The target was NAD(P)H-quinone oxidoreductase subunit I, chloroplastic, from Methanosarcinales, possibly as a single domain.

Target sequence: MANQMSFKKVKVSEECVGCGVCETVCPVNNLLEDGAEFDPDRAKLAIKVTNGEAAVDEEVCLTCGTCTFNCPSGAVYAEYEPRAS

Starting antibody Fv, numbered sequentially along each chain: VH: DVQLQESGPSLVKPSQTLSLTCSVTGDTIGEHFWSWIRKFPGNRLEYMGYVNKYGYLFYNPSLKSRISITRDTSKNQYYLDLNSVTTEDTATYYCANLQRGYWGQGTLVTVSA VL: DIVLTQSPATLSVTPGNSVSLSCRASQSIFFLLHWYQQKSHESPRLLIKYDDQRASGIPSRFRGRGRGTRFRLSINSVETEDFGMYFCQQAFIPLFTFGGGTKLEIK

The two are predicted to dock like this:
């Protein structure tokens, strides 16, 4: 059996234009937003646009990849690594 | 309570533009993303597109040449224009905030000569 | 495009019995699947988001379970108000497609 690649983390390249698609589609962000006491200024979002650029919080990101598939420019992308075998 | 309400004509002639308004109360369209979805006869749902809080637009590729979504945050409204309609565009049109699970009541638009 | 196949197309049940509805995706969508209910002449109602998270106000008799390509919605002890259409929707890749629906009807 050949090794498969595994999803390591989400990265953001210099091509990001701050469109906010990644922030919009992120399940972690959307589940936080459901909270009765949600405060976007204090929330620990998995991905957030700040000063025109997306930034990922790797501590809360679930590495589901939806932001990478939804990013129109490809600036939000997946870094992969070989699986151990 | 959050309420979404679609408004616009119920009958549109082929080749014309279908234009709908979604009026939102109880939430601001400056947050989240706001969608248009339609339901064809036979219960098939089709996602049409969205506008997000930064003003970014996503359009269903099959509609991309004909669809336009706009918004007016001062009126708390967002809009759908679908150009060059045919009878195959007959459907119930919904505006929705899919993140929060809010849907309008839906408006049936019939395209007929 | 991701195709969602719902089965069965129609499910007849006596109130008080339990049912399970299936949604299968043409490729992995991780856990990014939502379930909706739509009764006659009403708009869709969000039941379950992201596989297993009940939306606000949804009774505990509704439960979602799945991952990857296989998802199920369970309704324990069906009540008369539960009859109607049920749709799944994927939220993973653009063009957030819907399944064809399952009609839950009284036996």
């Amino acid at each position: 059996m050949a090794n498969q690649m595994s999803f390591k983390k989400v990265k953001v390249s210099e091509e990001c234009v701050g469109c906010g698609v990644c922030e919009t589609v992120c399940p972690v962000n959307n589940l936080l937003e459901d909270g009765a006491e949600f405060d976007p200024d204090r929330a620990k979002l998995a991905i957030k646009v700040t000063n025109g650029e997306a930034a990922v919080d790797e501590e809360v990101c679930l590495t589901c990849g939806t932001c990478t598939f939804n990013c129109p420019s490809g600036a939000v992308y997946a870094e992969y690594e070989p699986r151990a075998s | 309570d959050v309420q979404l309400q679609e408004s616009g004509p119920s009958l549109v002639k082929p080749s014309q533009t279908l234009s709908l308004t979604c009026s939102v109360t109880g939430d601001t369209i400056g947050e989240h993303f706001w969608s248009w979805i339609r339901k064809f006869p036979g219960n098939r749902l089709e996602y049409m597109g969205y506008v997000n809080k930064y003003g970014y637009l996503f359009y269903n590729p099959s509609l991309k040449s004909r669809i336009s979504i706009t918004r007016d945050t001062s009126k708390n409204q967002y809009y759908l224009d679908l150009n060059s309609v045919t009878t195959e565009d007959t459907a119930t049109y919904y505006c929705a905030n899919l993140q929060r699970g809010y849907w309008g009541q839906g408006t049936l638009v019939t395209v007929s000569a | 495009d991701i195709v969602l196949t719902q089965s069965p197309a129609t499910l007849s049940v006596t109130p008080g019995n339990s049912v399970s509805l299936s949604c299968r995706a043409s490729q992995s969508i991780f856990f990014l699947l939502h379930w909706y209910q739509q009764k006659s002449h009403e708009s869709p109602r969000l039941l379950i988001k992201y596989d297993d998270q009940r939306a606000s106000g949804i009774p505990s008799r509704f439960r979602g379970r799945g991952r990857g390509t296989r998802f199920r919605l369970s309704i324990n002890s069906v009540e008369t108000e539960d009859f109607g259409m049920y749709f799944c929707q994927q939220a993973f890749i653009p063009l957030f497609t819907f399944g064809g629906g399952t009609k839950l009807e009284i036996k």

All structures and outcomes below were computed rather than measured, and real binding may differ.

## Mutant 1

VH Y54S was combined with VL F30L. VH Y54 had packed against target C19, G20, E23 and V49 and hydrogen-bonded to E23, while VL F30 lay against target C64. With these substitutions, predicted affinity fell sharply. The complex could not be modelled reliably, but serine was probably too short to replace the tyrosine's contacts.

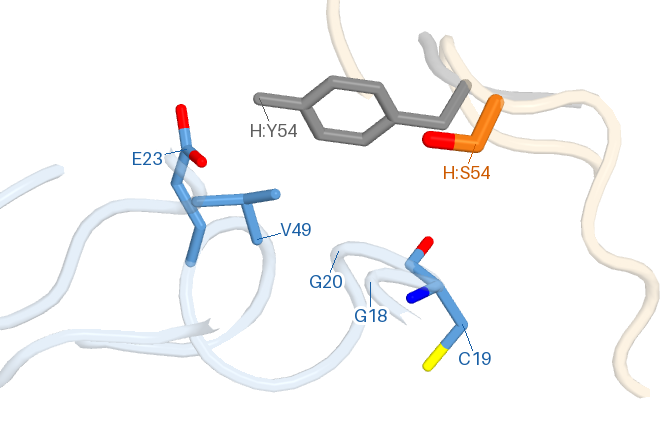
VH Y54S overlaid on the earlier pose near target C19, G20, E23 and V49, with the old side chain gray, the new one orange and target residues blue. Each close-up shows one of several predicted models, with close polar atoms joined by dashes; the text counts only contacts that most of the models share.

## Mutant 2

VL F30L, Y50R and A91F were introduced together. Beforehand, F30 touched target C64, Y50 packed on target P27, N30 and L31 and hydrogen-bonded to N30, and A91 grazed target T66. The combination was predicted to be strongly affinity-reducing. VL L30 still reached C64, but R50 kept only L31 and F91 made marginal contacts. Losing a flat ring against target P27 may have contributed.

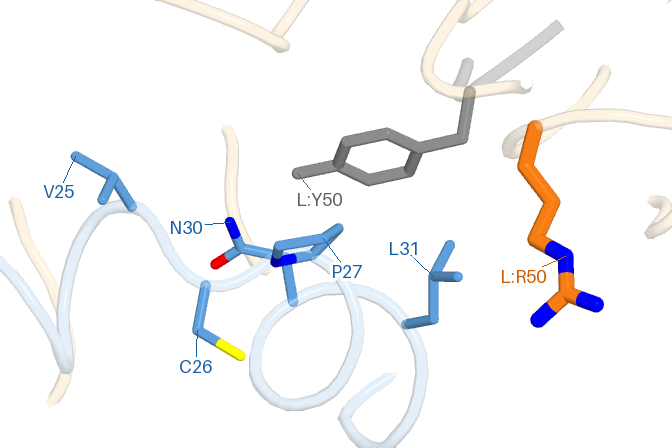
VL Y50R beside target P27, N30 and L31.

## Mutant 3

VH Y50I accompanied VH Y56S. Y50 had only brushed target V21, whereas Y56 covered target C19, V21 and P72. Against the starting design, the pair likely lost heavily on predicted binding. No dependable pose emerged, although stripping the ring from that nonpolar patch was a plausible cause.

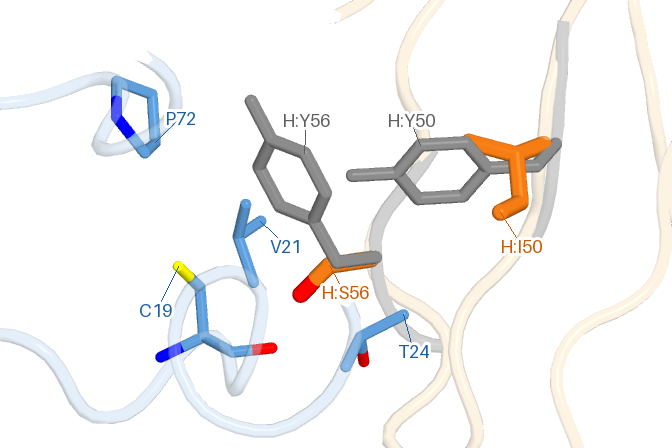
VH Y56S and Y50I overlaid on the earlier pose near target C19, V21, T24 and P72.

## Mutant 4

This mutant carried VH E31R, F33Y and K53R. E31 had sat near the like-charged target E33, F33 packed on target T24, and K53 formed a salt bridge with target E23. The substitutions seemed to enhance predicted affinity, and all were carried forward. VH R31 hydrogen-bonded to the target F38 backbone, VH R53 bridged both target E23 and D41, and both arginines packed on target P40. VH Y33 stayed on T24. Relieved repulsion and wider charge pairing probably suited this acidic surface.

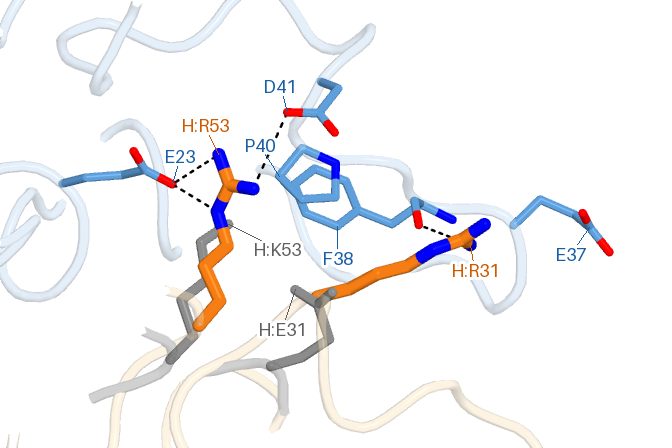
VH K53R and E31R beside target E23, F38, P40 and D41.

## Mutant 5

VH Y50L was paired with VL P94L. VH Y50 by now packed on target T24, and VL P94 only skimmed target V25 and N70. With the pair introduced, computed affinity rose, making this the best design so far. VH L50 largely withdrew from T24, while VL L94 packed on V25 and hydrogen-bonded to N70 through its backbone. Leucine offers both nonpolar reach and a backbone NH that proline lacks, which may explain the gain.

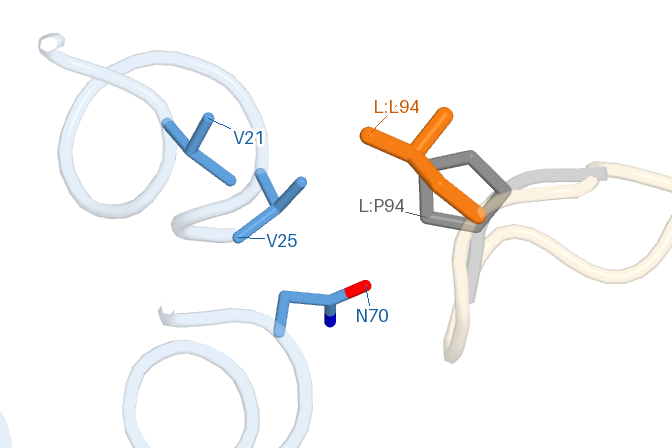
VL P94L beside target V21, V25 and N70.

## Mutant 6

VH T28S was tested with VL L32I and F96Y. VH T28 had no stable target contact, VL L32 packed on target P27 and T66, and VL F96 grazed target V25. The set was affinity-neutral in the model and was not retained. Each new residue reproduced its predecessor's contacts, as might be expected of conservative replacements.

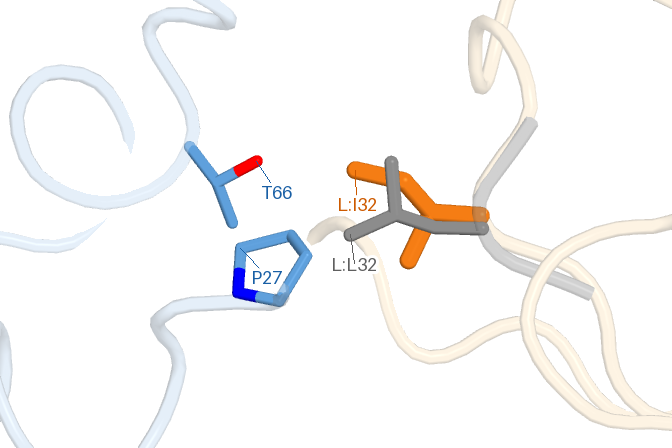
VL L32I beside target P27 and T66.

## Mutant 7

VH R53N and Y54D altered adjacent CDR-H2 positions. R53 had engaged target E23, P40 and D41, while Y54 packed on target G20, E23 and V49 and hydrogen-bonded to E23 and the V49 backbone. Against the best design so far, the pair was predicted to lose by a wide margin. VH N53 made only glancing contacts, VH D54 lay near E23, and the pose shifted. Attraction to this acidic patch had apparently become repulsion.

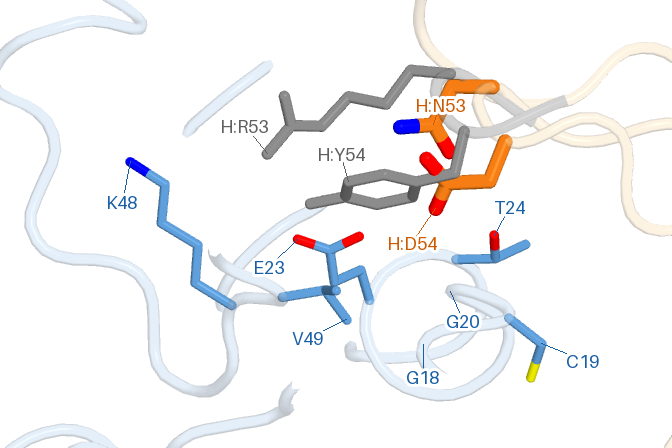
VH Y54D and R53N beside target G20, E23, T24 and V49.

## Mutant 8

VH Y54Q was combined with VL L32F and F92Y. VH Y54 had contacted target G20, E23 and V49, VL L32 target P27 and T66, and VL F92 target T66, F69 and N70. The substitutions seemed to leave predicted affinity intact and were not adopted. VH Q54 packed on target C19 and G20 and kept a hydrogen bond to E23, suggesting that a long, neutral donor could stand in for tyrosine. VL F32 additionally reached target C64, and VL Y92 stayed on F69.

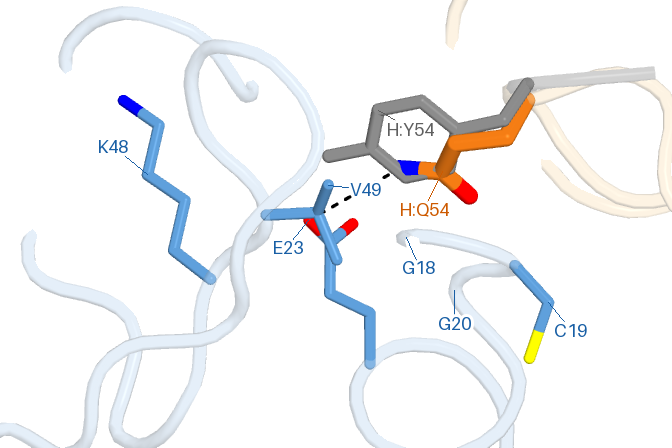
VH Y54Q beside target C19, G20, E23 and V49.

## Mutant 9

VH R53N was paired with VL Y50Q. VH R53 had bridged target E23 and D41, and VL Y50 rested on target P27, N30 and L31. With both introduced, modelled affinity fell, and neither was kept. VH N53 managed only a hydrogen bond to E23, while VL Q50 held P27 and L31 but left N30. The missing salt bridges were a likely cost.

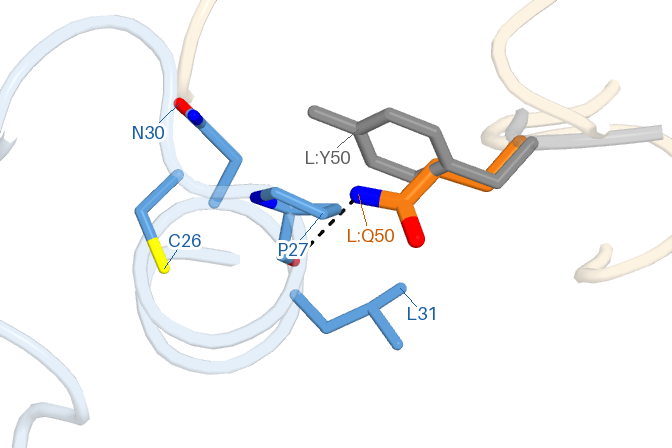
VL Y50Q beside target P27, N30 and L31.

## Mutant 10

VH Q99S and VL I93L replaced residues that packed on target N30 and F69, respectively. The pair was predicted to be affinity-enhancing and became the best design so far. VH S99 kept N30 and added packing and a hydrogen bond with target E33, while VL L93 remained on F69. VH Y33 also gained a hydrogen bond to N30 as VL Y50 lost one. The smaller serine may have let the target settle closer.

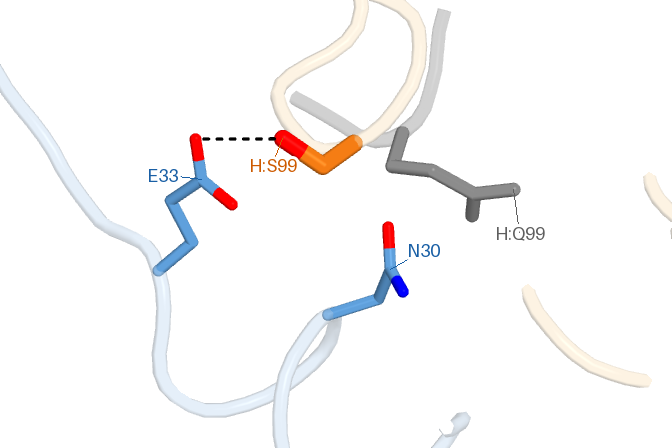
VH Q99S beside target N30 and E33.

## Mutant 11

VH R53K was combined with VL F30L and F31Y. VH R53 had spanned target E23, P40 and D41, VL F30 no longer made a steady contact, and VL F31 packed on target P27 and C64. Against the best design so far, the mutant likely lost on computed binding. VH K53 bridged only E23, although VH R31 picked up D41, and both new VL residues touched the target only lightly. Lysine's narrower charged tip or the looser VL packing could have been responsible.

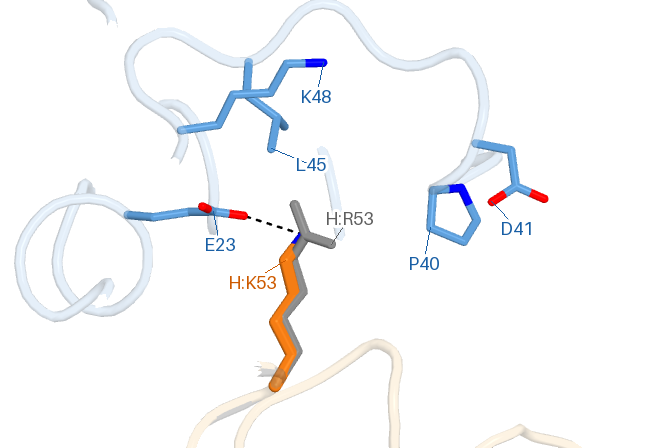
VH R53K beside target E23, P40 and D41.

## Mutant 12

VH R53F accompanied VL F92Y. VH R53 had paired with target E23 and D41, and VL F92 packed on target T66 and F69, its backbone bonding to N70. The substitutions seemed to diminish predicted affinity greatly. VH F53 found no stable partner, whereas VL Y92 kept its contacts and added a hydrogen bond to the target C64 backbone. Since F92Y had been tolerated in mutant 8, the lost arginine was the likelier cause.

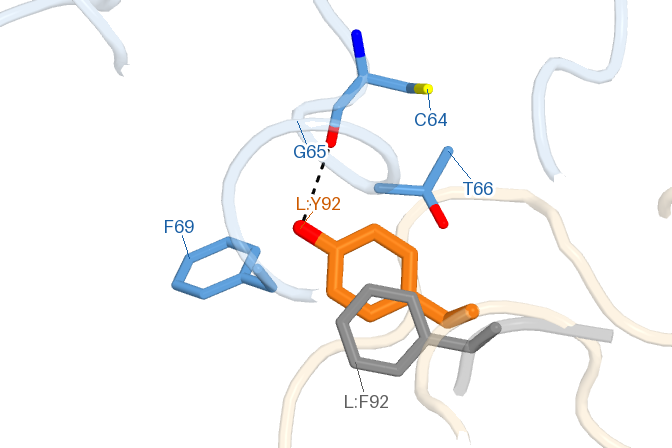
VL F92Y beside target C64, T66 and F69.

## Mutant 13

This mutant carried VH Y33L and Y102R. Y33 had packed on target T24 and hydrogen-bonded to target N30, while Y102 skimmed target G35. With these substitutions, expected affinity fell. VH L33 retained T24 but had no hydroxyl for N30, and VH R102 made no lasting contact. Added positive charge apparently offered little without an acidic partner.

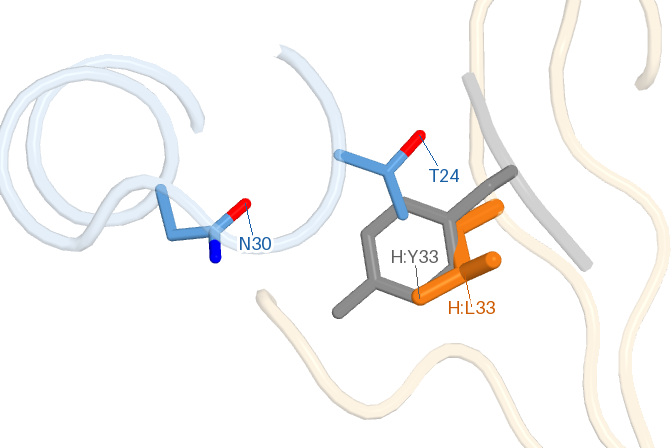
VH Y33L beside target T24 and N30.

## Mutant 14

VH R31S was paired with VH S99F. R31 had bonded to the target F38 backbone and packed on D39 and P40, while S99 contacted target N30 and hydrogen-bonded to E33. The pair was affinity-reducing in the model. VH S31 kept only P40, and VH F99 only N30. Probably the serine was too short to reach the backbone, and the phenylalanine could offer E33 no hydrogen bond.

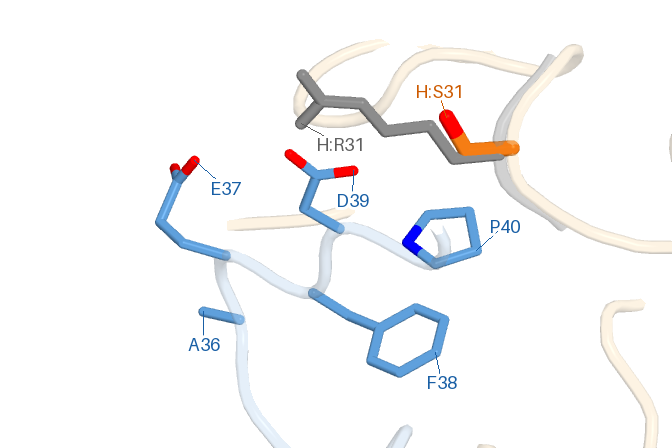
VH R31S beside target F38, D39 and P40.

## Mutant 15

VH Y54K was tested with VL L94F. VH Y54 had engaged target G20, E23 and V49, and VL L94 packed on target V25 and bonded to N70. Against the best design so far, the pair likely lost badly on predicted binding. VH K54 touched only V49 and formed no salt bridge with E23, while VL F94 kept N70 but lost V25. Fit seemed to matter more here than complementary charge.

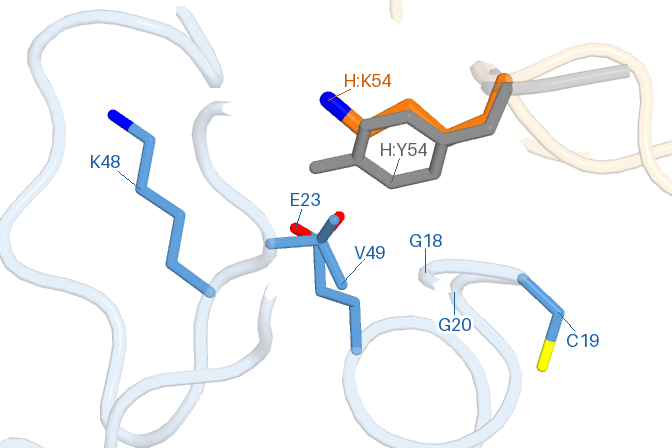
VH Y54K beside target G20, E23 and V49.

## Mutant 16

VH H32W was combined with VL F92L. VH H32 had hydrogen-bonded to target E33 and packed on E33 and F38, while VL F92 covered target T66 and F69. The substitutions seemed to diminish modelled affinity. VH W32 lay against target N29 and F38 but abandoned E33, and VL L92 lost T66. Either the missing hydrogen bond or the reduced packing could have accounted for this.

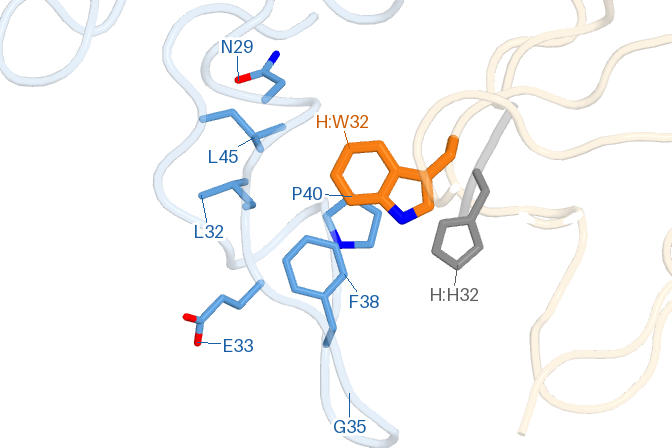
VH H32W beside target N29, E33 and F38.

## Mutant 17

VL F30L was paired with VL Y50H. F30 had lacked a steady contact, and Y50 packed on target P27, N30 and L31. With the pair introduced, predicted affinity held steady, and the best design so far was unchanged. VL L30 reached target C64, and VL H50 kept P27 and L31, suggesting that a smaller ring could serve there.

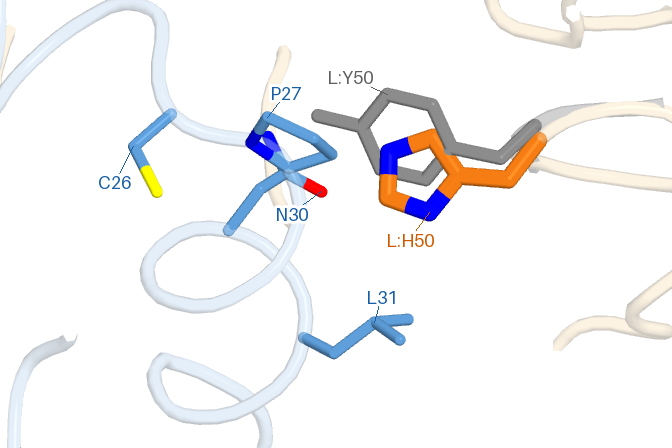
VL Y50H beside target P27, N30 and L31.

## Final design and target preferences

Mutant 10 was the best overall and was predicted to bind far better than the starting design. It carried VH E31R, F33Y, Y50L, K53R and Q99S, with VL I93L and P94L.

Final sequence: VH: DVQLQESGPSLVKPSQTLSLTCSVTGDTIGRHYWSWIRKFPGNRLEYMGLVNRYGYLFYNPSLKSRISITRDTSKNQYYLDLNSVTTEDTATYYCANLSRGYWGQGTLVTVSA VL: DIVLTQSPATLSVTPGNSVSLSCRASQSIFFLLHWYQQKSHESPRLLIKYDDQRASGIPSRFRGRGRGTRFRLSINSVETEDFGMYFCQQAFLLLFTFGGGTKLEIK

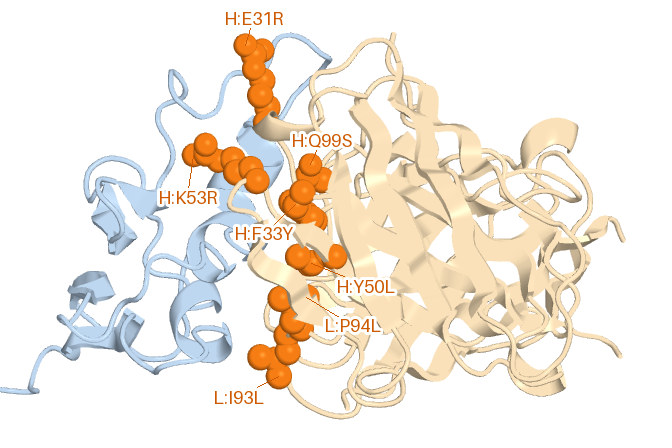
The final complex, with the target pale blue, the binder pale orange and side chains that differ from the start as orange spheres.

Because substitutions were always tested in groups, individual preferences were inferred. On VH, the predictions favored arginine at 53 to bridge target E23 and D41, and at 31 to reach the target F38–P40 loop. They favored neutral hydrogen-bond donors elsewhere: tyrosine or glutamine at 54 for target E23, histidine at 32 and serine at 99 for target E33, and tyrosine at 33 for target N30. VH N52 and Y56 held the surface around target C19–V21.

On VL, the predictions favored mostly nonpolar packing: rings at 31 and 50 and a hydrophobic residue at 32 around target P27, an aromatic at 92 and leucine at 93 against target F69, and leucine at 94 against target V25. They disfavored mutants with acidic residues facing target E23 or E33, anything but arginine at VH 53, serine at VH 54 or 56, or positive charge that found no partner, as at VH 54, VH 102 and VL 50.